Mutating a nanobody against a Malassezia protein

The starting design is a nanobody, a single antibody variable domain, modelled against a Malassezia protein annotated as a ribosomal protein/NADH dehydrogenase domain-containing protein. All structures and effects here are computational: a score for the predicted interface, rather than an experiment, decides each outcome.

The target sequence, which may be one domain of the protein, is: MSSVLSKAFPAVVKEIRLHLSPTGTGSAGARKFLETNYKTIKQNNPNLPFLVREAEKTPARLIMRMERGAERDVDINALEPRAIEKKIAELLK

The starting nanobody is: QVQLQESGGGLVQAGGSLRLSCKASGISAKNMSRTWYRQAPGKERELVALIFPLGLIITVDSVKGRFTISRDNVQNTVYLEMNNLKPEDTAVYYCNAEDDRLGRDYWGQGTQVTVSS

Modelled complex:
Amino acid sequence: MSSVLSKAFPAVVKEIRLHLSPTGTGSAGARKFLETNYKTIKQNNPNLPFLVREAEKTPARLIMRMERGAERDVDINALEPRAIEKKIAELLK
Amino acid sequence: QVQLQESGGGLVQAGGSLRLSCKASGISAKNMSRTWYRQAPGKERELVALIFPLGLIITVDSVKGRFTISRDNVQNTVYLEMNNLKPEDTAVYYCNAEDDRLGRDYWGQGTQVTVSS
Repeated sequence: MSSVLSKAFPAVVKEIRLHLSPTGTGSAGARKFLETNYKTIKQNNPNLPFLVREAEKTPARLIMRMERGAERDVDINALEPRAIEKKIAELLK
Repeated sequence: QVQLQESGGGLVQAGGSLRLSCKASGISAKNMSRTWYRQAPGKERELVALIFPLGLIITVDSVKGRFTISRDNVQNTVYLEMNNLKPEDTAVYYCNAEDDRLGRDYWGQGTQVTVSS
């Protein structure tokens, strides 16, 4: 079983932003995803900006900035960590 | 000049506790992410715990339940409370403050933690 997180992201990915609430229930899965995977993501992508944007009432959302400023984004609010990983894999295709 | 200074390291027996401090001077770190890393001899530096500006905390599984990160913005200081220490926790512990809006981060010089069996 391969995980999209076990290797560096493709070079076309220039930045990842994760928006979430530090306390909101809709971000509980995103918070668990971070806790479980943040170390691995940073280790495998030491030069990739992985930006965590907190706001009290923000729905959880993940944005990838690609080459030439193109962005892809996905709503991850209320998703469990495995579902978030799947969304990331889908964004990378 | 901006400086991060770790303190609180030392030699402790297994099962013991230590509290590390990291004071920032020359800049306010209240809007920065504050992170503790550690590096054991012959190993890569690894993330231990991190607190984001609005208080979201990440603690890695290997120390979860034993280590607690906290901050005091008035003192411009971040702490790592380390309980139930094990020999595998032996490392140089570094603090980091990162301001991703400015694209800058700052590192301390490290403090040695040695846990004897």

Residues are numbered sequentially along each chain, not by an antibody convention. The nanobody presents CDR2 and the adjoining framework to a surface of helix and strand. Its L47, L50, F52 and I58 gather around the target's helical Y38, with F52 also reaching target V52 and E54, and I58 reaching L34 and E35. Binder L56 lies against target L20, R31 and E54, while the backbone of binder residues 54 to 56 hydrogen bonds to E54. Salt bridges join binder E46 to target K39, binder K64 to target E35, and D100 of CDR3 to target R53.

Every mutation is made in the nanobody. Each trial is built on, and compared with, the working design, meaning the best one so far.

Trial 1 makes G55A in CDR2, which is predicted to be damaging. The glycine's backbone hydrogen bonds to target E54, whereas alanine only grazes that residue. Glycine can adopt backbone angles that are awkward for other amino acids, so even a methyl group may disturb this turn. The mutation is discarded.

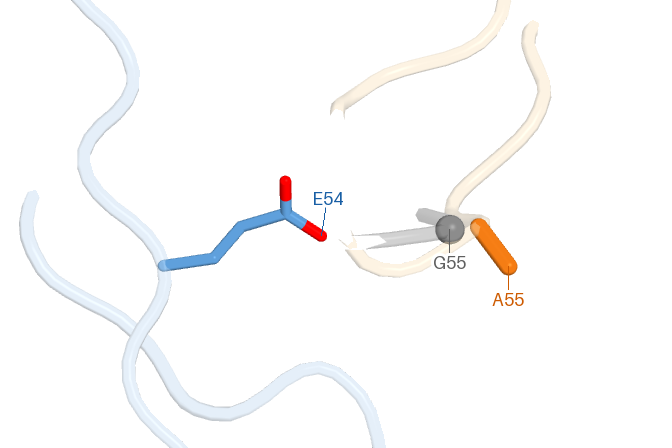
G55A beside target E54, with the old side chain in gray, the new one in orange and the target's residues in blue. Throughout, dashed lines are the polar contacts of just the one model drawn; the discussion ignores those that don't recur across predictions.

Trial 2 combines G55Y+I58L and is inferior by the score. Y55 keeps the backbone hydrogen bond to target E54 and reaches P22, but L58 holds only target L34, letting go of E35 and Y38. The nanobody shifts, gaining a salt bridge from its E98 to target K42 while losing the one from E46 to K39, along with the contacts of L47 with target Y38 and F52 with target E54. Either mutation could cause the movement, and neither is kept.

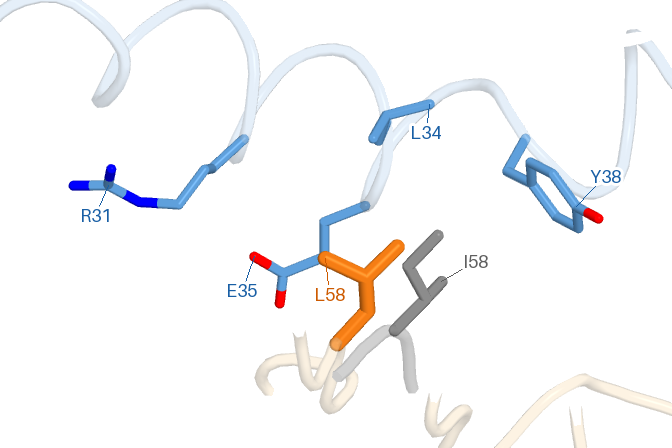
The I58L mutation with target R31, L34, E35 and Y38.

In trial 3, L50M+I58N is predicted to be severely damaging. Both original side chains rest on target Y38, and the variant has no reliable placement from which to read new contacts. A polar asparagine seems a poor substitute for isoleucine against target L34 and Y38, although the methionine may share the blame. The working design is unchanged.

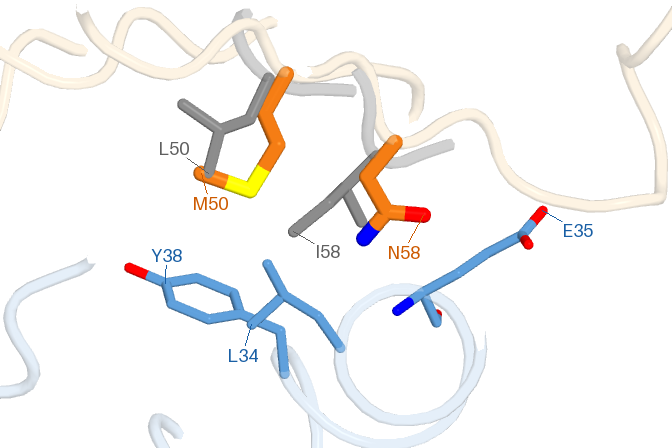
L50M+I58N with target L34, E35 and Y38.

Trial 4 tests T59N, and the change is predicted to be tolerated. Threonine and asparagine alike only brush target E35, so this CDR2 position appears to contribute little, despite following I58 in the chain. With no gain, T59 stays.

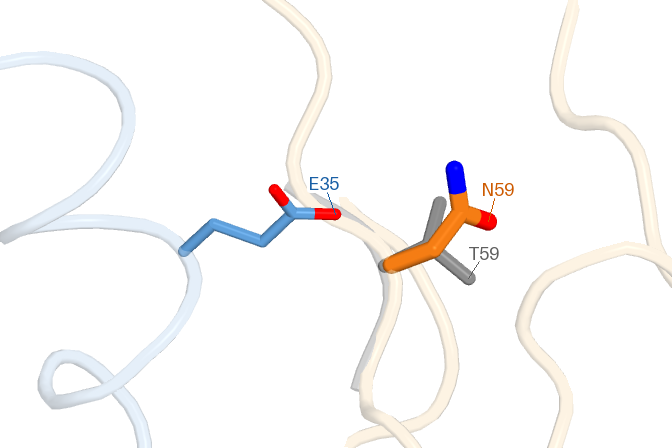
T59N near target E35.

G55R, in trial 5, is inferior by the score. The glycine's backbone bond to target E54 gives way to a complex too uncertain to interpret. Arginine might seem a natural partner for that glutamate, but small, aromatic and charged replacements have now all appeared in poorer designs. This suggests that the turn prefers having no side chain, and glycine is retained.

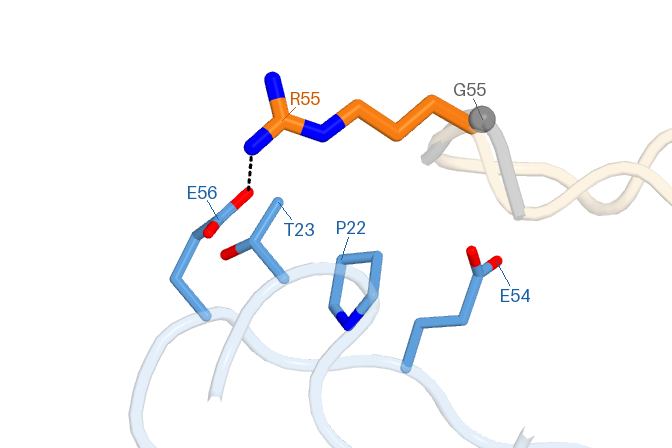
G55R with target P22, T23, E54 and E56.

Trial 6 introduces F52H, with a predicted effect that is strongly damaging. Phenylalanine spans target Y38, V52 and E54, linking the helix to the strand; with histidine, the model finds no convincing arrangement. Histidine is also aromatic, but it is smaller and more polar, and probably covers this patch poorly. It is rejected.

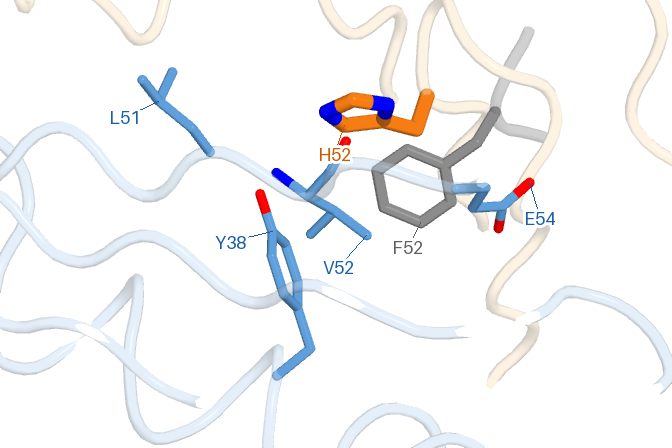
F52H with target Y38, L51, V52 and E54.

Trial 7 pairs L50R+F52L and is far inferior by the score. Two contacts with target Y38 are altered at once, and the nanobody no longer docks in a dependable way. Putting a charge into the hydrophobic cluster and removing an aromatic ring are both plausible causes, which this trial cannot separate. Both mutations are dropped.

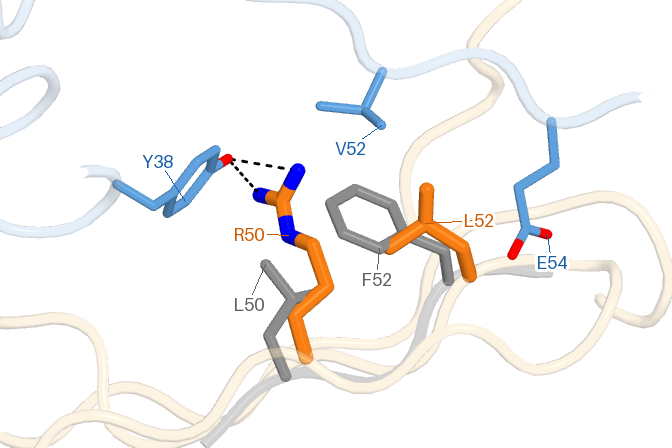
L50R+F52L with target Y38, V52 and E54.

L56R, the mutation of trial 8, is predicted to be highly damaging. The leucine lies against target L20, R31 and E54, but the arginine variant cannot be placed with confidence. Although E54 offers an opposite charge, arginine would also bring its own charge near R31 and the nonpolar L20, which may be the greater cost. The leucine stays.

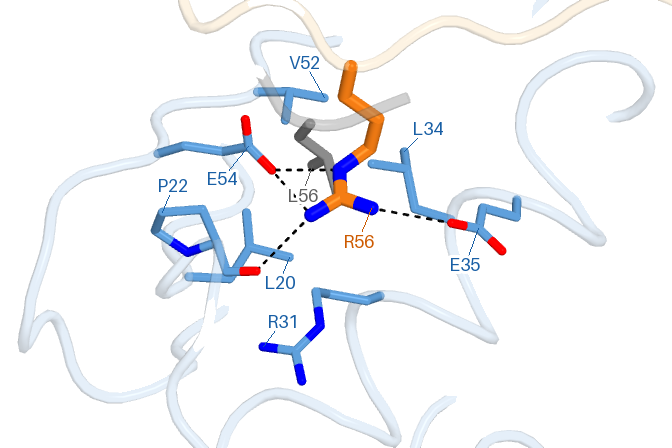
L56R with target L20, P22, R31, L34, E35, V52 and E54.

Trial 9 makes D105E in CDR3, and this is predicted to be advantageous. The side chain keeps its charge and grows by one methylene group. Neither version makes a lasting contact with the target, so the contacts do not explain the gain. D105E enters the working design.

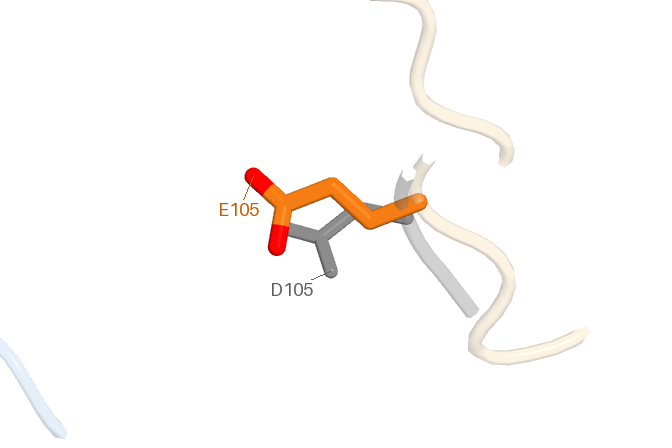
D105E, with no target residue close enough to be drawn.

In trial 10, E98Q leaves the score about level. The glutamate has no persistent partner in the working design, and glutamine comes only lightly against target Y38, K42, F50 and L51. Nearby, binder D100 loses its contact with target L51 and its salt bridge to R53, while D100 and R101 both gain backbone hydrogen bonds to R53. These exchanges may roughly cancel, and E98 is kept.

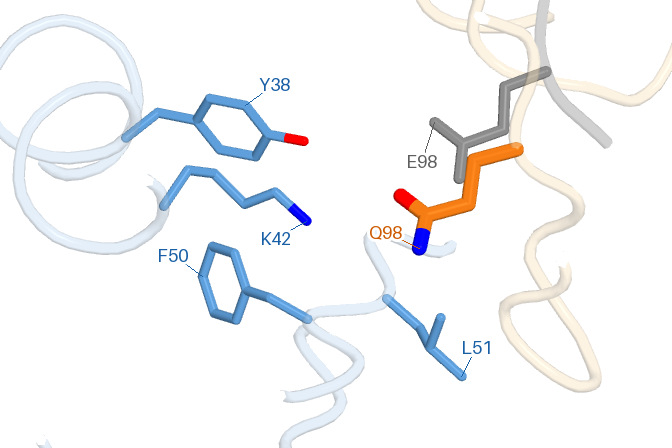
E98Q with target Y38, K42, F50 and L51.

Trial 11, R101Y, is inferior by the score. The arginine sits against target R53, positive charge beside positive charge, and tyrosine preserves the contact without the repulsion. However, the salt bridge from binder D100 to R53 disappears, which may outweigh that relief. The mutation is not adopted.

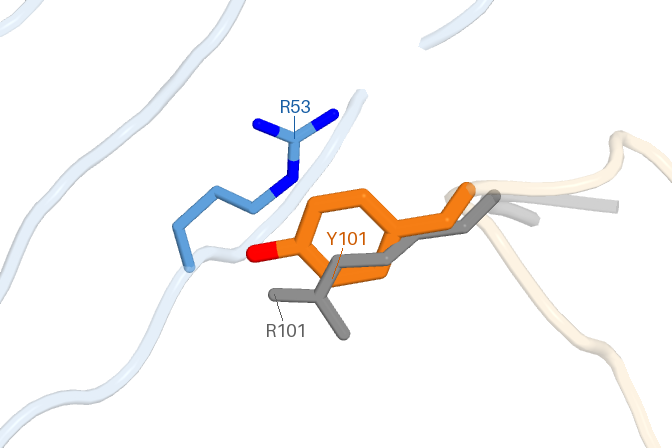
R101Y beside target R53.

For trial 12 the mutations are L56Y+D100Y, together predicted to be very damaging. Y56 hydrogen bonds to target E35 and the backbone of R31, but gives up leucine's contacts with L20 and E54, including the backbone bond. Y100 trades the R53 salt bridge for hydrogen bonds to target R17 and H19 and packing along the strand, while binder R101 leaves R53. The many new contacts apparently fail to replace the old ones, though the loss cannot be assigned to one tyrosine. Neither is carried forward.

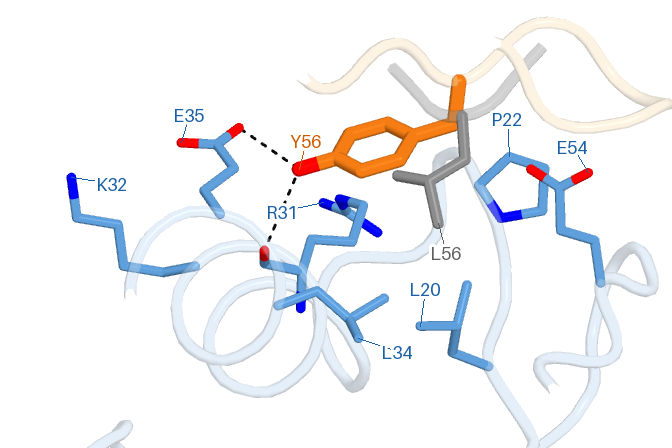
The L56Y mutation with target L20, P22, R31, K32, L34, E35 and E54.

Trial 13 tests L50D, which is much inferior by the score. Leucine's packing against target Y38 is replaced by no trustworthy model of the complex. A carboxylate is costly to remove from water, and an aromatic ring offers it little in return, so this position probably needs a nonpolar side chain. The aspartate is discarded.

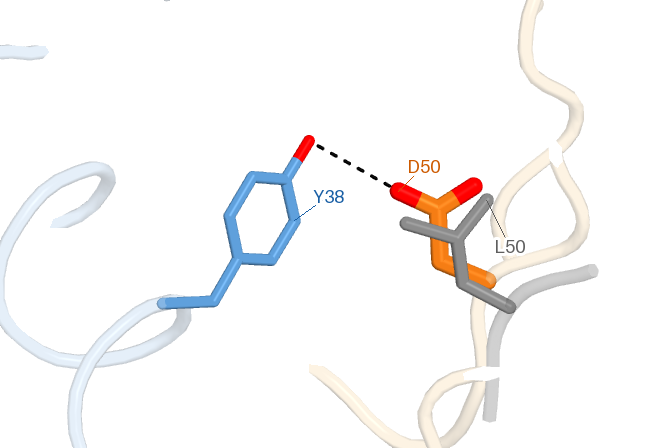
L50D beside target Y38.

Trial 14 brings L56M+D100Q and is superior by the score. Methionine, flexible and nonpolar, keeps the packing on target L20, R31 and E54, although its backbone bond to E54 is not seen here. Q100 gives up the R53 salt bridge and the L51 contact, instead hydrogen bonding to the backbone of target V52 and, through its own backbone, to R53. Binder R101 also gains a backbone bond to R53, E98 forms a salt bridge with target K42, and L47 reaches K39, while F52 loses E54. A better fit of CDR3 along the strand is a possible explanation, but the credit belongs to the pair. Both join the working design.

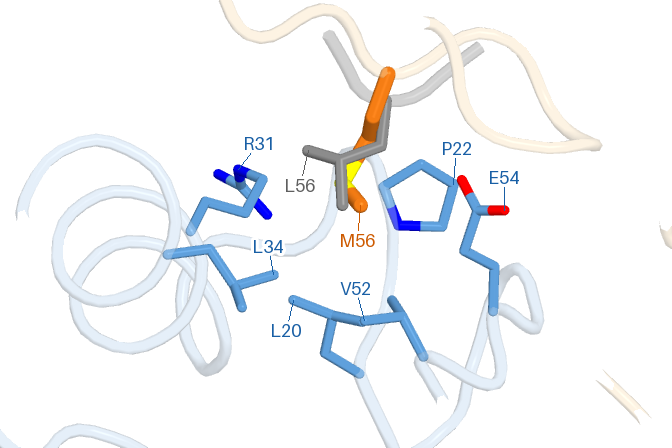
The L56M mutation with target L20, P22, R31, L34, V52 and E54.

In trial 15, L50V+F52W is predicted to be advantageous. Valine still packs against target Y38, and tryptophan covers Y38 and V52 while recovering the contact with E54. Framework V60 also settles against target K39. The smaller valine may make room for the larger ring, although neither mutation is tested alone. The working design takes both.

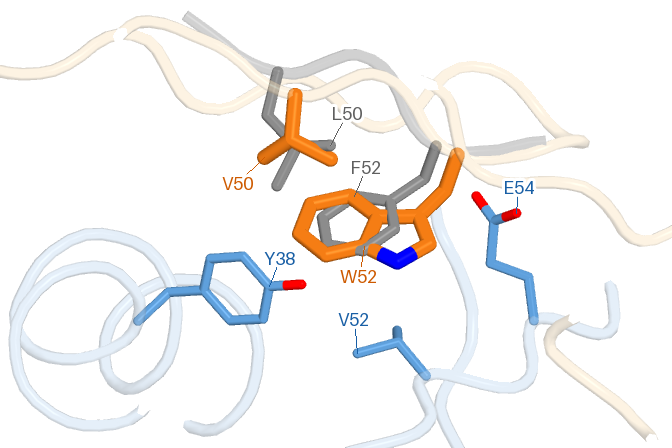
L50V+F52W with target Y38, V52 and E54.

Trial 16 combines I58V+R101Y, a pair predicted to be tolerated. Valine keeps target L34 and E35 but no longer reaches Y38, and binder W52 picks up L34. Y101 retains the backbone bond to target R53 and adds packing. The contrast with trial 11 may arise because there is no longer a D100 salt bridge to lose, though the two mutations could also offset each other. Neither is kept.

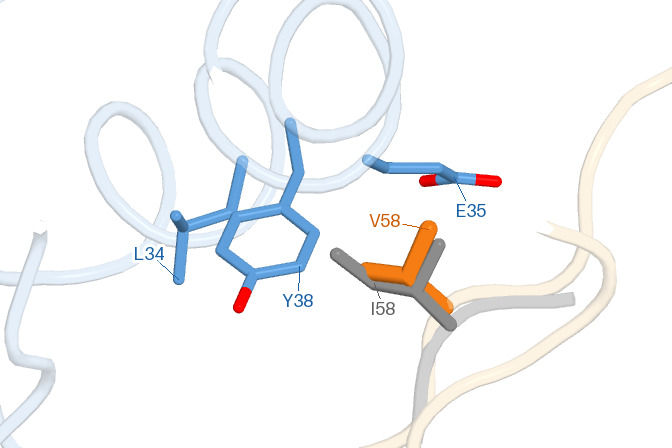
The I58V mutation with target L34, E35 and Y38.

N31H, in trial 17, makes no appreciable difference to the score. This CDR1 position has no consistent contact with the target as either asparagine or histidine, which fits the neutral result. The asparagine remains.

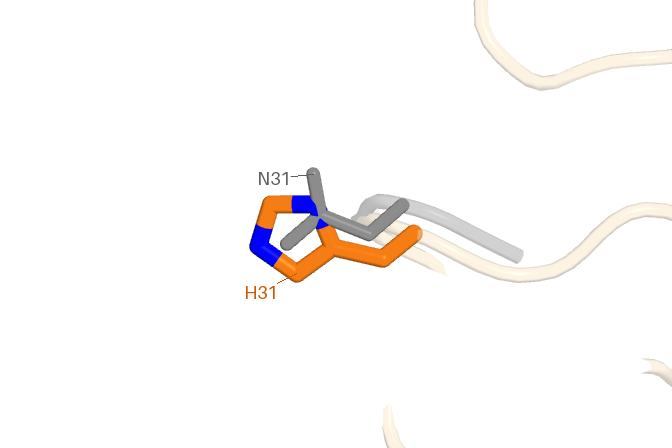
N31H, which has no target residue near enough to be drawn.

Trial 18 makes G55A+I58D, and the prediction is one of severe damage. Position 55 only skims target E54 before and after. Aspartate at 58 loses target L34 and Y38 and puts a negative charge beside E35, although binder W52 gains L34. Lost packing and repulsion are likely contributors, but G55A was damaging by itself in an earlier design and may add to the loss. Both are rejected.

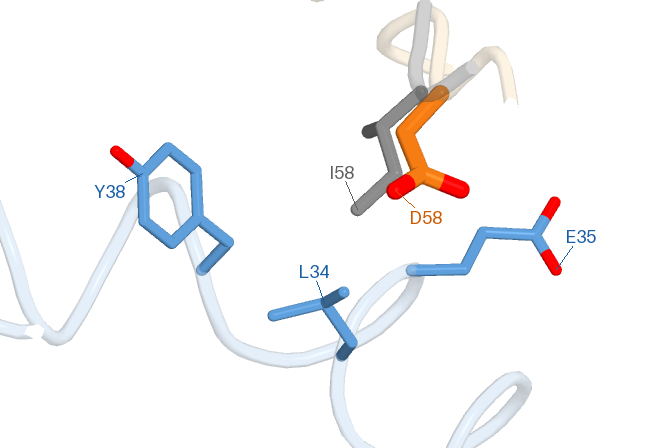
The I58D mutation with target L34, E35 and Y38.

Trial 19, W52L, is inferior by the score. Tryptophan touches target Y38, V52 and E54, whereas leucine reaches only V52. Binder M56 also moves onto target L34 and away from L20, P22 and E54. The large ring thus seems both to span the site and to help position its neighbor, and it is retained.

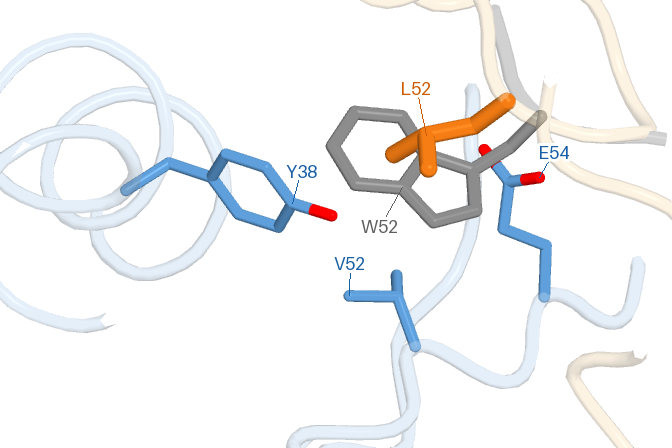
W52L with target Y38, V52 and E54.

The best design overall is the one from trial 15, carrying L50V+F52W+L56M+D100Q+D105E. It is far superior to the starting design by the score, and its interface is predicted with confidence. In its final model, M56 does show the backbone hydrogen bond to target E54.

Its sequence is: QVQLQESGGGLVQAGGSLRLSCKASGISAKNMSRTWYRQAPGKERELVAVIWPLGMIITVDSVKGRFTISRDNVQNTVYLEMNNLKPEDTAVYYCNAEDQRLGREYWGQGTQVTVSS

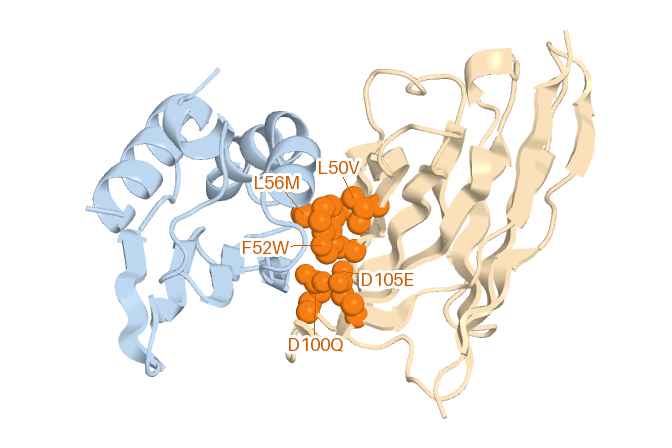
The whole final complex, with the target in pale blue, the binder in pale orange and the side chains that differ from the start as orange spheres.

Against this target, the predictions favor a hydrophobic cluster around target Y38, supplied by binder positions 47, 50, 52 and 58. Position 52 does best with a large, mostly nonpolar aromatic ring reaching across to target V52 and E54, with tryptophan beside a compact valine at 50 the best combination tried. Position 58 suits a branched nonpolar residue such as isoleucine against target L34 and E35. Position 56 suits methionine or leucine against target L20 and R31, and glycine is preferred at 55, in the turn whose backbone bonds to target E54.

Around this core, the favored design has polar contacts: binder Q100 and R101 hydrogen bond along the strand at target V52 and R53, and binder E46, K64 and E98 form salt bridges with target K39, E35 and K42, respectively. Glutamate at 105 is favored for reasons the contacts do not reveal, while positions 31 and 59 appear permissive. The predictions argue against charged or polar residues at 50 and 58, histidine or leucine at 52, a side chain at 55, and arginine at 56. Tyrosines at 56 and 100 together are also disfavored, despite the new contacts they make.